# Mutating an antibody Fv against a clostridial UbiC-associated domain protein

The binder covers a largely helical surface, mixing exposed hydrophobic side chains with polar and charged ones, on a UbiC transcription regulator-associated domain-containing protein from Clostridia.

Target sequence: MEREVQMRHMFEELTGYESRDVKLKMDGYPASPMQIVQAHMLREETVYMRDYILDERGNVKELCFHRVTNK

Starting Fv: VH: QVQLVQSGAEVKKPGASVKVSCKAFGYTFTLNDIHWVRQAPGQGLEWVGWIYPNYGATNYAQKFQGRVTMTRDTSISTAYMELSRLRSDDTAVYYCARDSDFKPGADIWGQGTMVTVSS VL: DIQMTQSPSSVSASVGDRVTIACRASESVEKFLNWYQQRPGKAPQLLIYAASNLASGVPSRFSGSGSGTDFTLTINSLQPEDFATYYCQQLWGNKATFGGGTKLEIK

The two are predicted to dock like this:
């Protein structure tokens, strides 16, 4: 229940980036919002960090998720 | 309601190509990945690949790399799978399936398209 | 690609029995393992997602367990409608792979 609300909020955030023509990537590969949400909510041993790649005007061009293993 | 409707059965000769369509109804086509899965007669399920309709990004099983192309036309909510240089062991039912909202796994499947490759 | 091995390839059982089906991955898929049910002549239907979660509308007599490389599907108190073929599917990396299937037949 609570996890499902979190997944919907993240999904809406990611589709919002796409509506602004921001490319989404996960671990170096193109990824859909659904794939990213699933990875964040279901991969219990993995933490992701966000990297924002900017265009020449300083607007976000790409949002990239990079895996960082918990030790 | 939510459904995927596939194009009709195809009969092809070895060496030809086939293009199967998958039209989506009842949801926002661009938001969910579409998987293609085939099943030869009397055999198990075999994953062919997926397409993310918004960008058109794809990933294919290694076995089909170089022979399969997945595309979509978002204006008519339709995904396509094209398989080239057909051979008799490509004879199968080809399914399209929509990935679930927020959960891994395909919750909506097309009815299947029989592709028969015979000399 | 990650290989998925299902066992047994077939099983005969009676209504009311408990049946367990196994699935092994060639490398860890964590909990990214789904189970599908397919009745003859029909498209597959999602049964279990992420190793242990029931898909919408699936009866509680179905359960899934496992993580990493070893997974099981358990059907408690088999019903007539449960006689079908069952497939596991990994969805860990950026590709998917199905197991070979397990046909569940009435005795």
């Amino acid at each position: 229940m609570e996890r499902e609300v979190q997944m919907r909020h993240m999904f809406e955030e990611l589709t919002g980036y796409e509506s602004r023509d921001v490319k989404l990537k996960m671990d170096g590969y193109p990824a859909s919002p659904m794939q990213i949400v699933q990875a964040h909510m279901l991969r219990e041993e993995t933490v992701y960090m966000r990297d924002y790649i900017l265009d020449e005007r300083g607007n976000v061009k790409e949002l990239c998720f990079h895996r960082v293993t918990n030790k | 309601q939510v459904q995927l409707v596939q194009s009709g059965a195809e009969v092809k000769k070895p060496g030809a190509s086939v293009k199967v369509s998958c039209k989506a109804f009842g949801y926002t086509f661009t938001l969910n990945d579409i998987h293609w899965v085939r099943q030869a007669p009397g055999q198990g399920l075999e994953w062919v690949g997926w397409i993310y309709p918004n960008y058109g990004a794809t990933n294919y099983a290694q076995k089909f790399q170089g022979r399969v192309t997945m595309t979509r036309d978002t204006s008519i909510s339709t995904a396509y799978m094209e398989l080239s240089r057909l051979r008799s062991d490509d004879t199968a039912v080809y399914y399209c399936a929509r990935d679930s909202d927020f959960k891994p796994g395909a919750d909506i499947w097309g009815q299947g398209t029989m592709v028969t490759v015979s000399s | 690609d990650i290989q998925m091995t299902q066992s047994p390839s077939s099983v005969s059982a009676s209504v009311g029995d408990r049946v367990t089906i196994a699935c092994r991955a060639s490398e860890s898929v964590e909990k990214f393992l789904n189970w599908y049910q397919q009745r003859p002549g029909k498209a597959p239907q999602l049964l279990i997602y992420a190793a242990s979660n029931l898909a919408s509308g699936v009866p509680s007599r179905f359960s899934g367990s496992g993580s990493g490389t070893d997974f099981t599907l358990t059907i408690n108190s088999l019903q007539p409608e449960d006689f079908a073929t069952y497939y596991c599917q990994q969805l860990w990396g950026n590709k998917a792979t199905f197991g070979g299937g397990t046909k569940l037949e009435i005795k």

Every effect on binding described here, like every structure, comes from computation and not from experiment. Binder residues are marked VH or VL and numbered sequentially along each chain; unmarked residues are the target's. Each mutant is built on and compared with the template, the best design so far.

## VH D101->Y and VL K31->H

Q: What happens when two charged side chains become aromatic?

A: Computed binding goes down. In the template, VH D101 rests against M34 and VL K31 grazes E44. The mutant cannot be placed reliably, so neither mutation can be singled out.

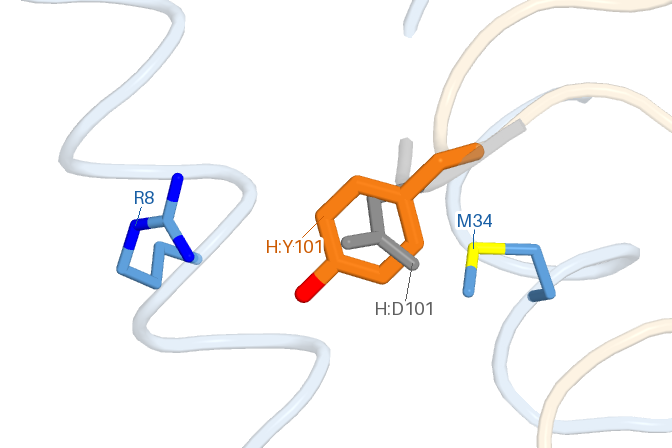
VH D101->Y near R8 and M34, with the old side chain gray, the new one orange and target residues blue. Each close-up shows one of several predicted models, with close polar atoms joined by dashes; the text goes by what most predictions agree on, which may be fewer bonds.

## VH P104->Y and VL E30->R

Q: How does a bulkier CDR-H3 residue fare alongside a charge reversal?

A: The predicted effect is strongly negative. VH P104 contacts L42, and VL E30 lies near the similarly charged E45. Arginine could relieve that repulsion, while losing proline could reshape the loop, but the mutant's structure is too uncertain to tell.

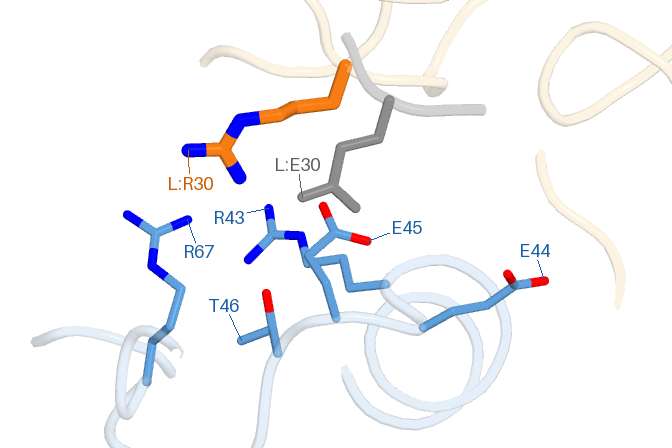
VL E30->R with target R43, E44, E45, T46 and R67.

## VH F102->E and VL W92->E

Q: What if glutamate replaces an aromatic residue in each CDR3?

A: The mutant underperforms in silico. VH F102 nestles among M7, R8, F11 and M34, while VL W92 touches R43 and hydrogen-bonds to it through its own backbone. Lost hydrophobic contact is a plausible cause, though no dependable binding mode emerges.

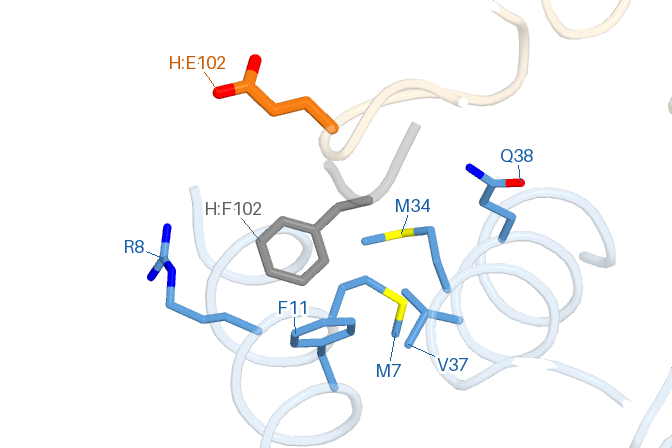
VH F102->E among target M7, R8, F11 and M34.

## VH L31->M and VH Y52->K

Q: What comes of longer, flexible side chains in CDR-H1 and CDR-H2?

A: Computed binding falls sharply. VH L31 meets F11, and VH Y52 lies against E18, S32 and P33, hydrogen-bonding to E18. Lysine may be a poor substitute for that flat ring, but the mutations are paired and the new contacts are uncertain.

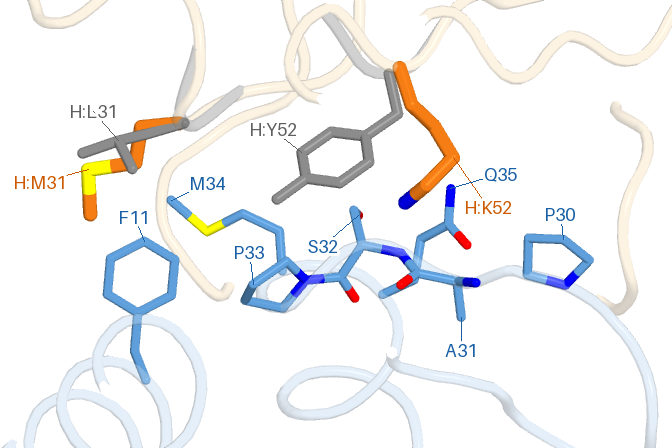
VH Y52->K and VH L31->M laid onto the template's pose, near F11, S32 and P33.

## VH D101->L

Q: How does leucine compare with aspartate beside M34?

A: It outperforms in silico, and this mutant becomes the template. VH L101 keeps the M34 contact and reaches F11, suggesting that this nonpolar patch prefers an aliphatic side chain to a carboxylate. Elsewhere, VL E30 and VL K31 engage E44, while the binder's backbone loses hydrogen bonds to Q38 and R43.

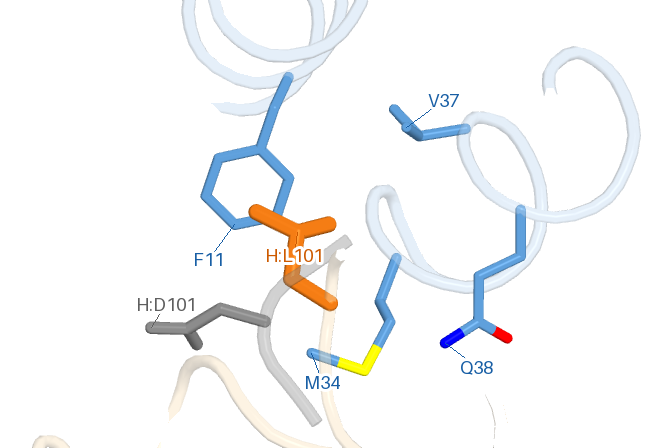
VH D101->L with target F11, M34, V37 and Q38.

## VL W92->R

Q: What does arginine do in place of the CDR-L3 tryptophan?

A: It sends computed binding far down. In this template, VL W92 leans on R67 and forms a backbone hydrogen bond to it. Two neighboring arginines would probably repel, although the mutant's placement is unresolved.

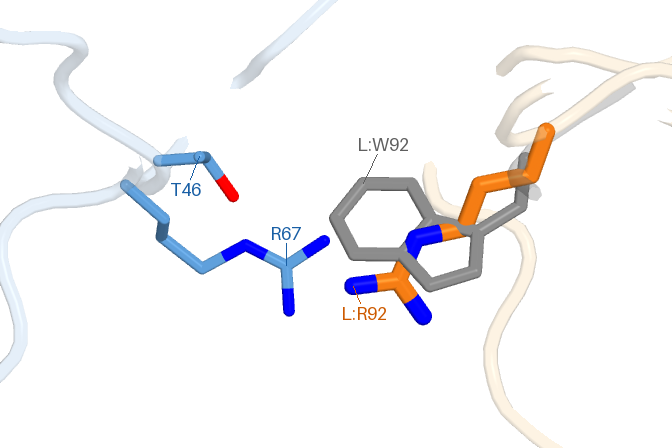
VL W92->R beside target T46 and R67.

## VH D33->L and VL F32->V

Q: What follows when an acid and an aromatic ring both turn aliphatic?

A: The predicted effect is negative. VH D33 hydrogen-bonds to S32 and Q35, and VL F32 covers A39, L42 and R43. Leucine's side chain cannot form those bonds and valine has less reach, so either could matter; no trustworthy structure settles it.

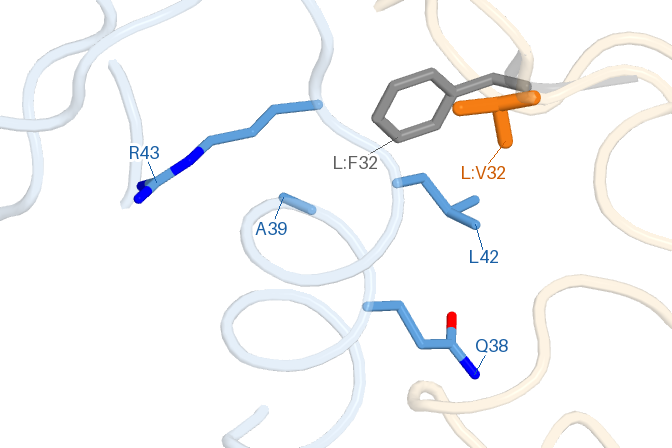
VL F32->V overlaid on the template's pose, near Q38, A39, L42 and R43.

## VL K95->F

Q: What if a CDR-L3 lysine becomes phenylalanine?

A: Computed binding goes up, and the mutation joins the template. The lysine has no steady partner, whereas VL F95 meets Y29, plausibly a favorable pairing of aromatic rings. VH W50 also gains contact with A31 and S32, and VH N59 bonds to the P30 backbone, though VH D33 loses its bond to Q35.

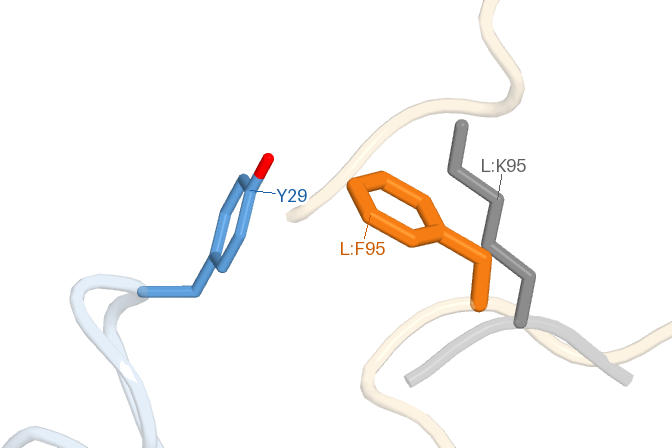
VL K95->F beside target Y29.

## VH S100->M

Q: Does a longer side chain matter at this CDR-H3 position?

A: Computed binding is essentially unchanged, so serine stays. Both residues hydrogen-bond to Q38 through their backbone, which may explain why the swap matters little.

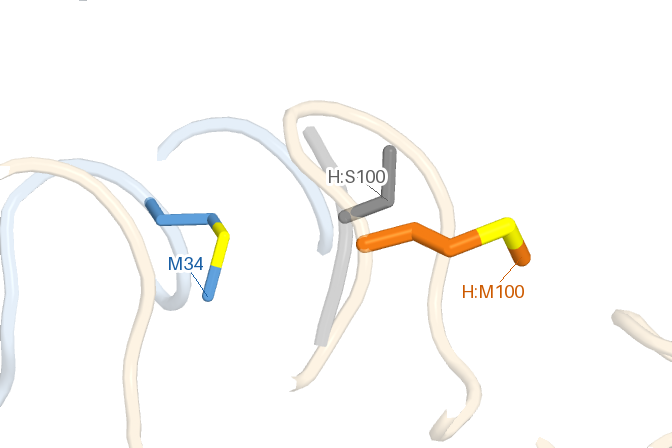
VH S100->M near target M34.

## VH A57->I

Q: What does added hydrophobic bulk do in CDR-H2?

A: The predicted effect is neutral, and the template keeps alanine. Isoleucine turns a glancing contact with P30 into a fuller one. That gain may be offset as VH Y55 loses a bond to the S19 backbone and VL W92 leaves T46.

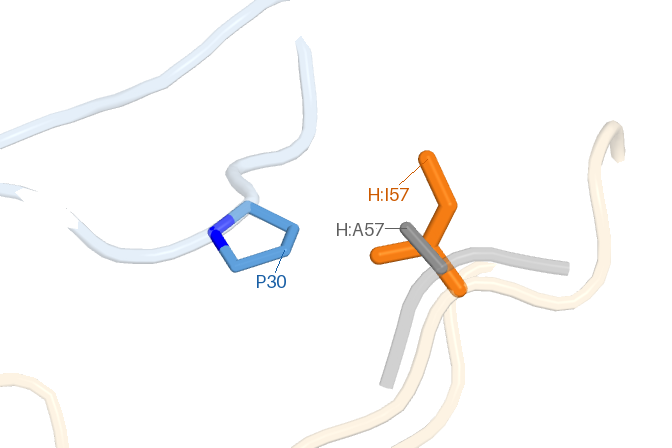
VH A57->I beside target P30.

## VH D33->M

Q: How does methionine fare in place of the CDR-H1 aspartate?

A: It underperforms badly in silico. VH D33 hydrogen-bonds to S32 in the template, and the mutant has no reliable placement. Together with the earlier leucine mutant, this suggests that the position needs a short, polar side chain.

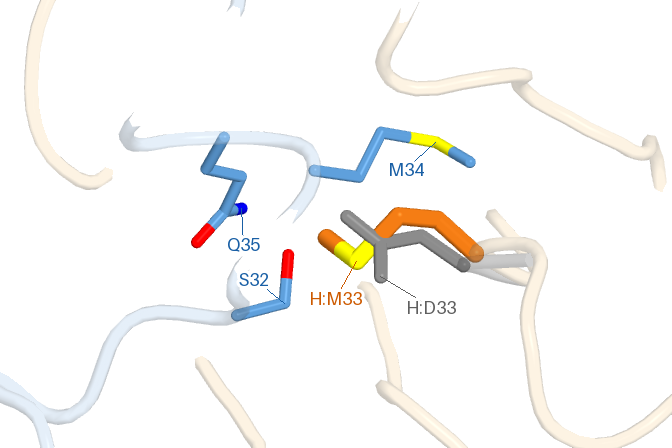
VH D33->M superimposed on the template's pose, with S32, M34 and Q35.

## VH Y52->F and VH D99->V

Q: What results from removing a hydroxyl and a negative charge?

A: Computed binding rises greatly, and both mutations enter the template. VH F52 gives up tyrosine's hydrogen bond to E18 but still touches E18, S32 and P33, and adds F11 and T15. VH V99 contacts M34 as aspartate does, presumably as a better match for its nonpolar side chain. New hydrogen bonds link VH W50 to Q35 and VH N54 to S19. The credit cannot be divided between the mutations.

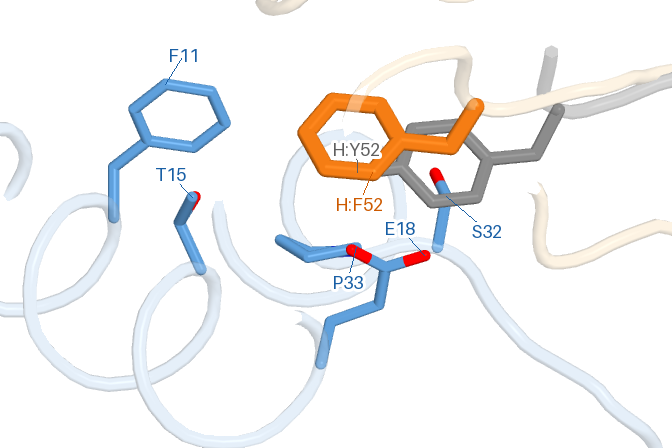
VH Y52->F with target F11, T15, E18, S32 and P33.

## VH A57->S

Q: What if the CDR-H2 alanine acquires a hydroxyl?

A: The mutant performs about the same in silico and is not kept. VH A57 now sits against E18 and bonds to it through its backbone, whereas serine only brushes it. VH N54 loses hydrogen bonds and VL E30 gains others, perhaps an even trade.

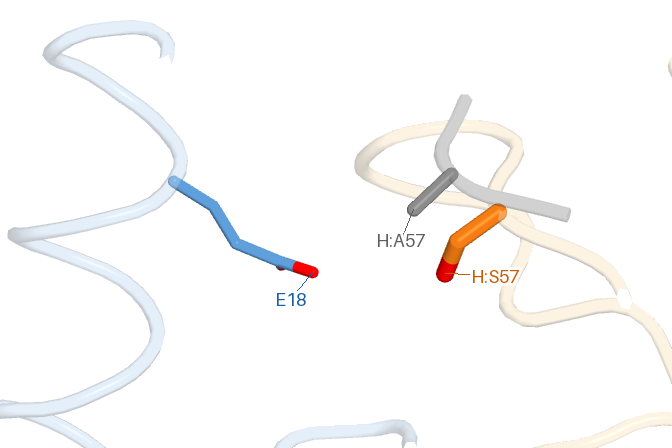
VH A57->S beside target E18.

## VH N32->R

Q: How does arginine compare with asparagine next to M34?

A: Its predicted effect is negative. Both residues touch M34, but the mutant loses the bond from VH W50 to Q35 and the contacts of VH F52 with T15 and VH L101 with V37. The long, charged side chain may unsettle its neighbors.

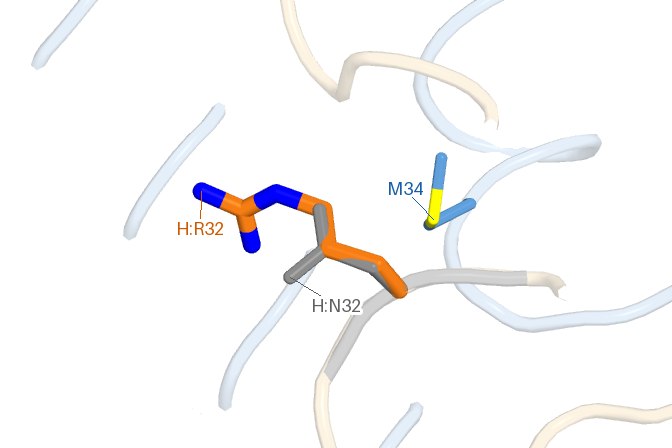
VH N32->R beside target M34.

## VH W50->H

Q: What happens with a smaller ring at the base of CDR-H2?

A: Computed binding drops steeply. Tryptophan spans P30, A31, S32 and Q35, while histidine retains only Q35. Both hydrogen-bond to Q35, so the broad ring surface is probably what counts. VH D33 also loses its bond to S32.

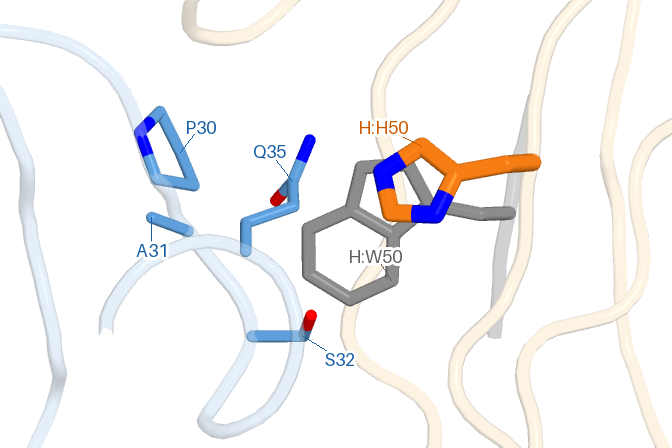
VH W50->H with target P30, A31, S32 and Q35.

## VH F52->Y and VL A50->P

Q: What if tyrosine returns to CDR-H2 while proline enters CDR-L2?

A: The pair underperforms by a wide margin in silico. VH Y52 regains its hydrogen bond to E18 but leaves F11 and T15, and VL P50 lacks alanine's contact with L42. This fits a preference for phenylalanine, though the proline could also be responsible.

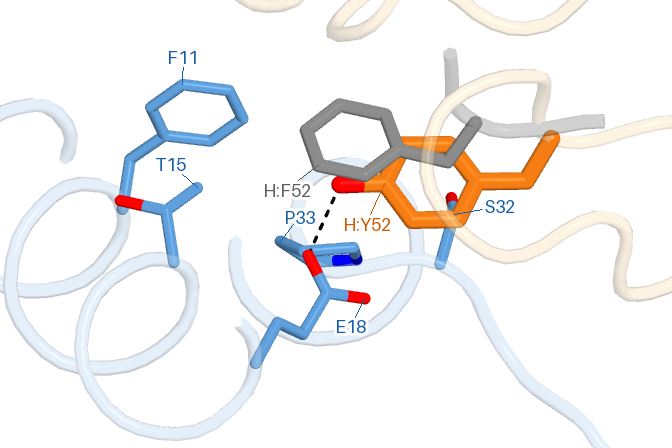
VH F52->Y with target F11, T15, E18, S32 and P33.

## VH Y52->F, VH D99->V, VH D101->L and VL K95->F together

The best design in the series carries these four mutations, and its computed binding is far above that of the start.

Final Fv: VH: QVQLVQSGAEVKKPGASVKVSCKAFGYTFTLNDIHWVRQAPGQGLEWVGWIFPNYGATNYAQKFQGRVTMTRDTSISTAYMELSRLRSDDTAVYYCARVSLFKPGADIWGQGTMVTVSS VL: DIQMTQSPSSVSASVGDRVTIACRASESVEKFLNWYQQRPGKAPQLLIYAASNLASGVPSRFSGSGSGTDFTLTINSLQPEDFATYYCQQLWGNFATFGGGTKLEIK

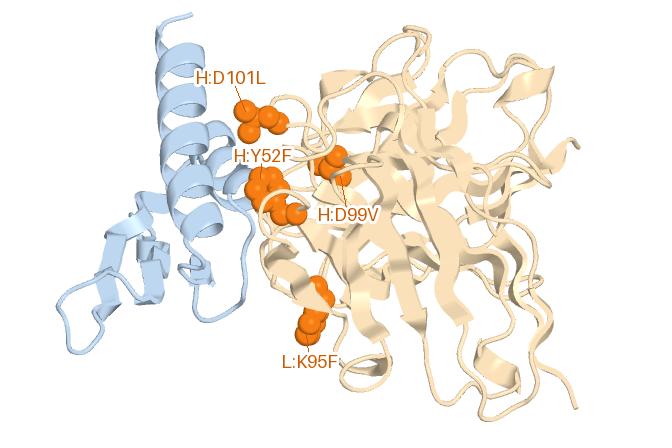
The whole final complex, with the target pale blue, the binder pale orange and side chains that differ from the start as orange spheres.

The predictions favor hydrophobic cover over F11 and M34. Leucine at VH 101 has the most direct support, while phenylalanine at VH 52 and VH 102 and valine at VH 99 are supported only by paired mutations. Along the stretch from Y29 to Q35, large aromatics are preferred: tryptophan at VH 50 and phenylalanine at VL 95, although in the final complex it is VL N94 that touches Y29.

Around this core, the predictions favor keeping VH D33 as a hydrogen-bond partner for S32 and VL W92 against R67. The best design also retains VH N54 and VH Y55 as polar partners for E18, and VH P104, VL F32 and VL A50 around L42. VH 57 and VH 100 tolerate the substitutions tried, with no predicted gain. The changes to avoid are a nonpolar side chain at VH 33, a smaller ring at VH 50, arginine at VL 92 and added charge against the F11 and M34 patch.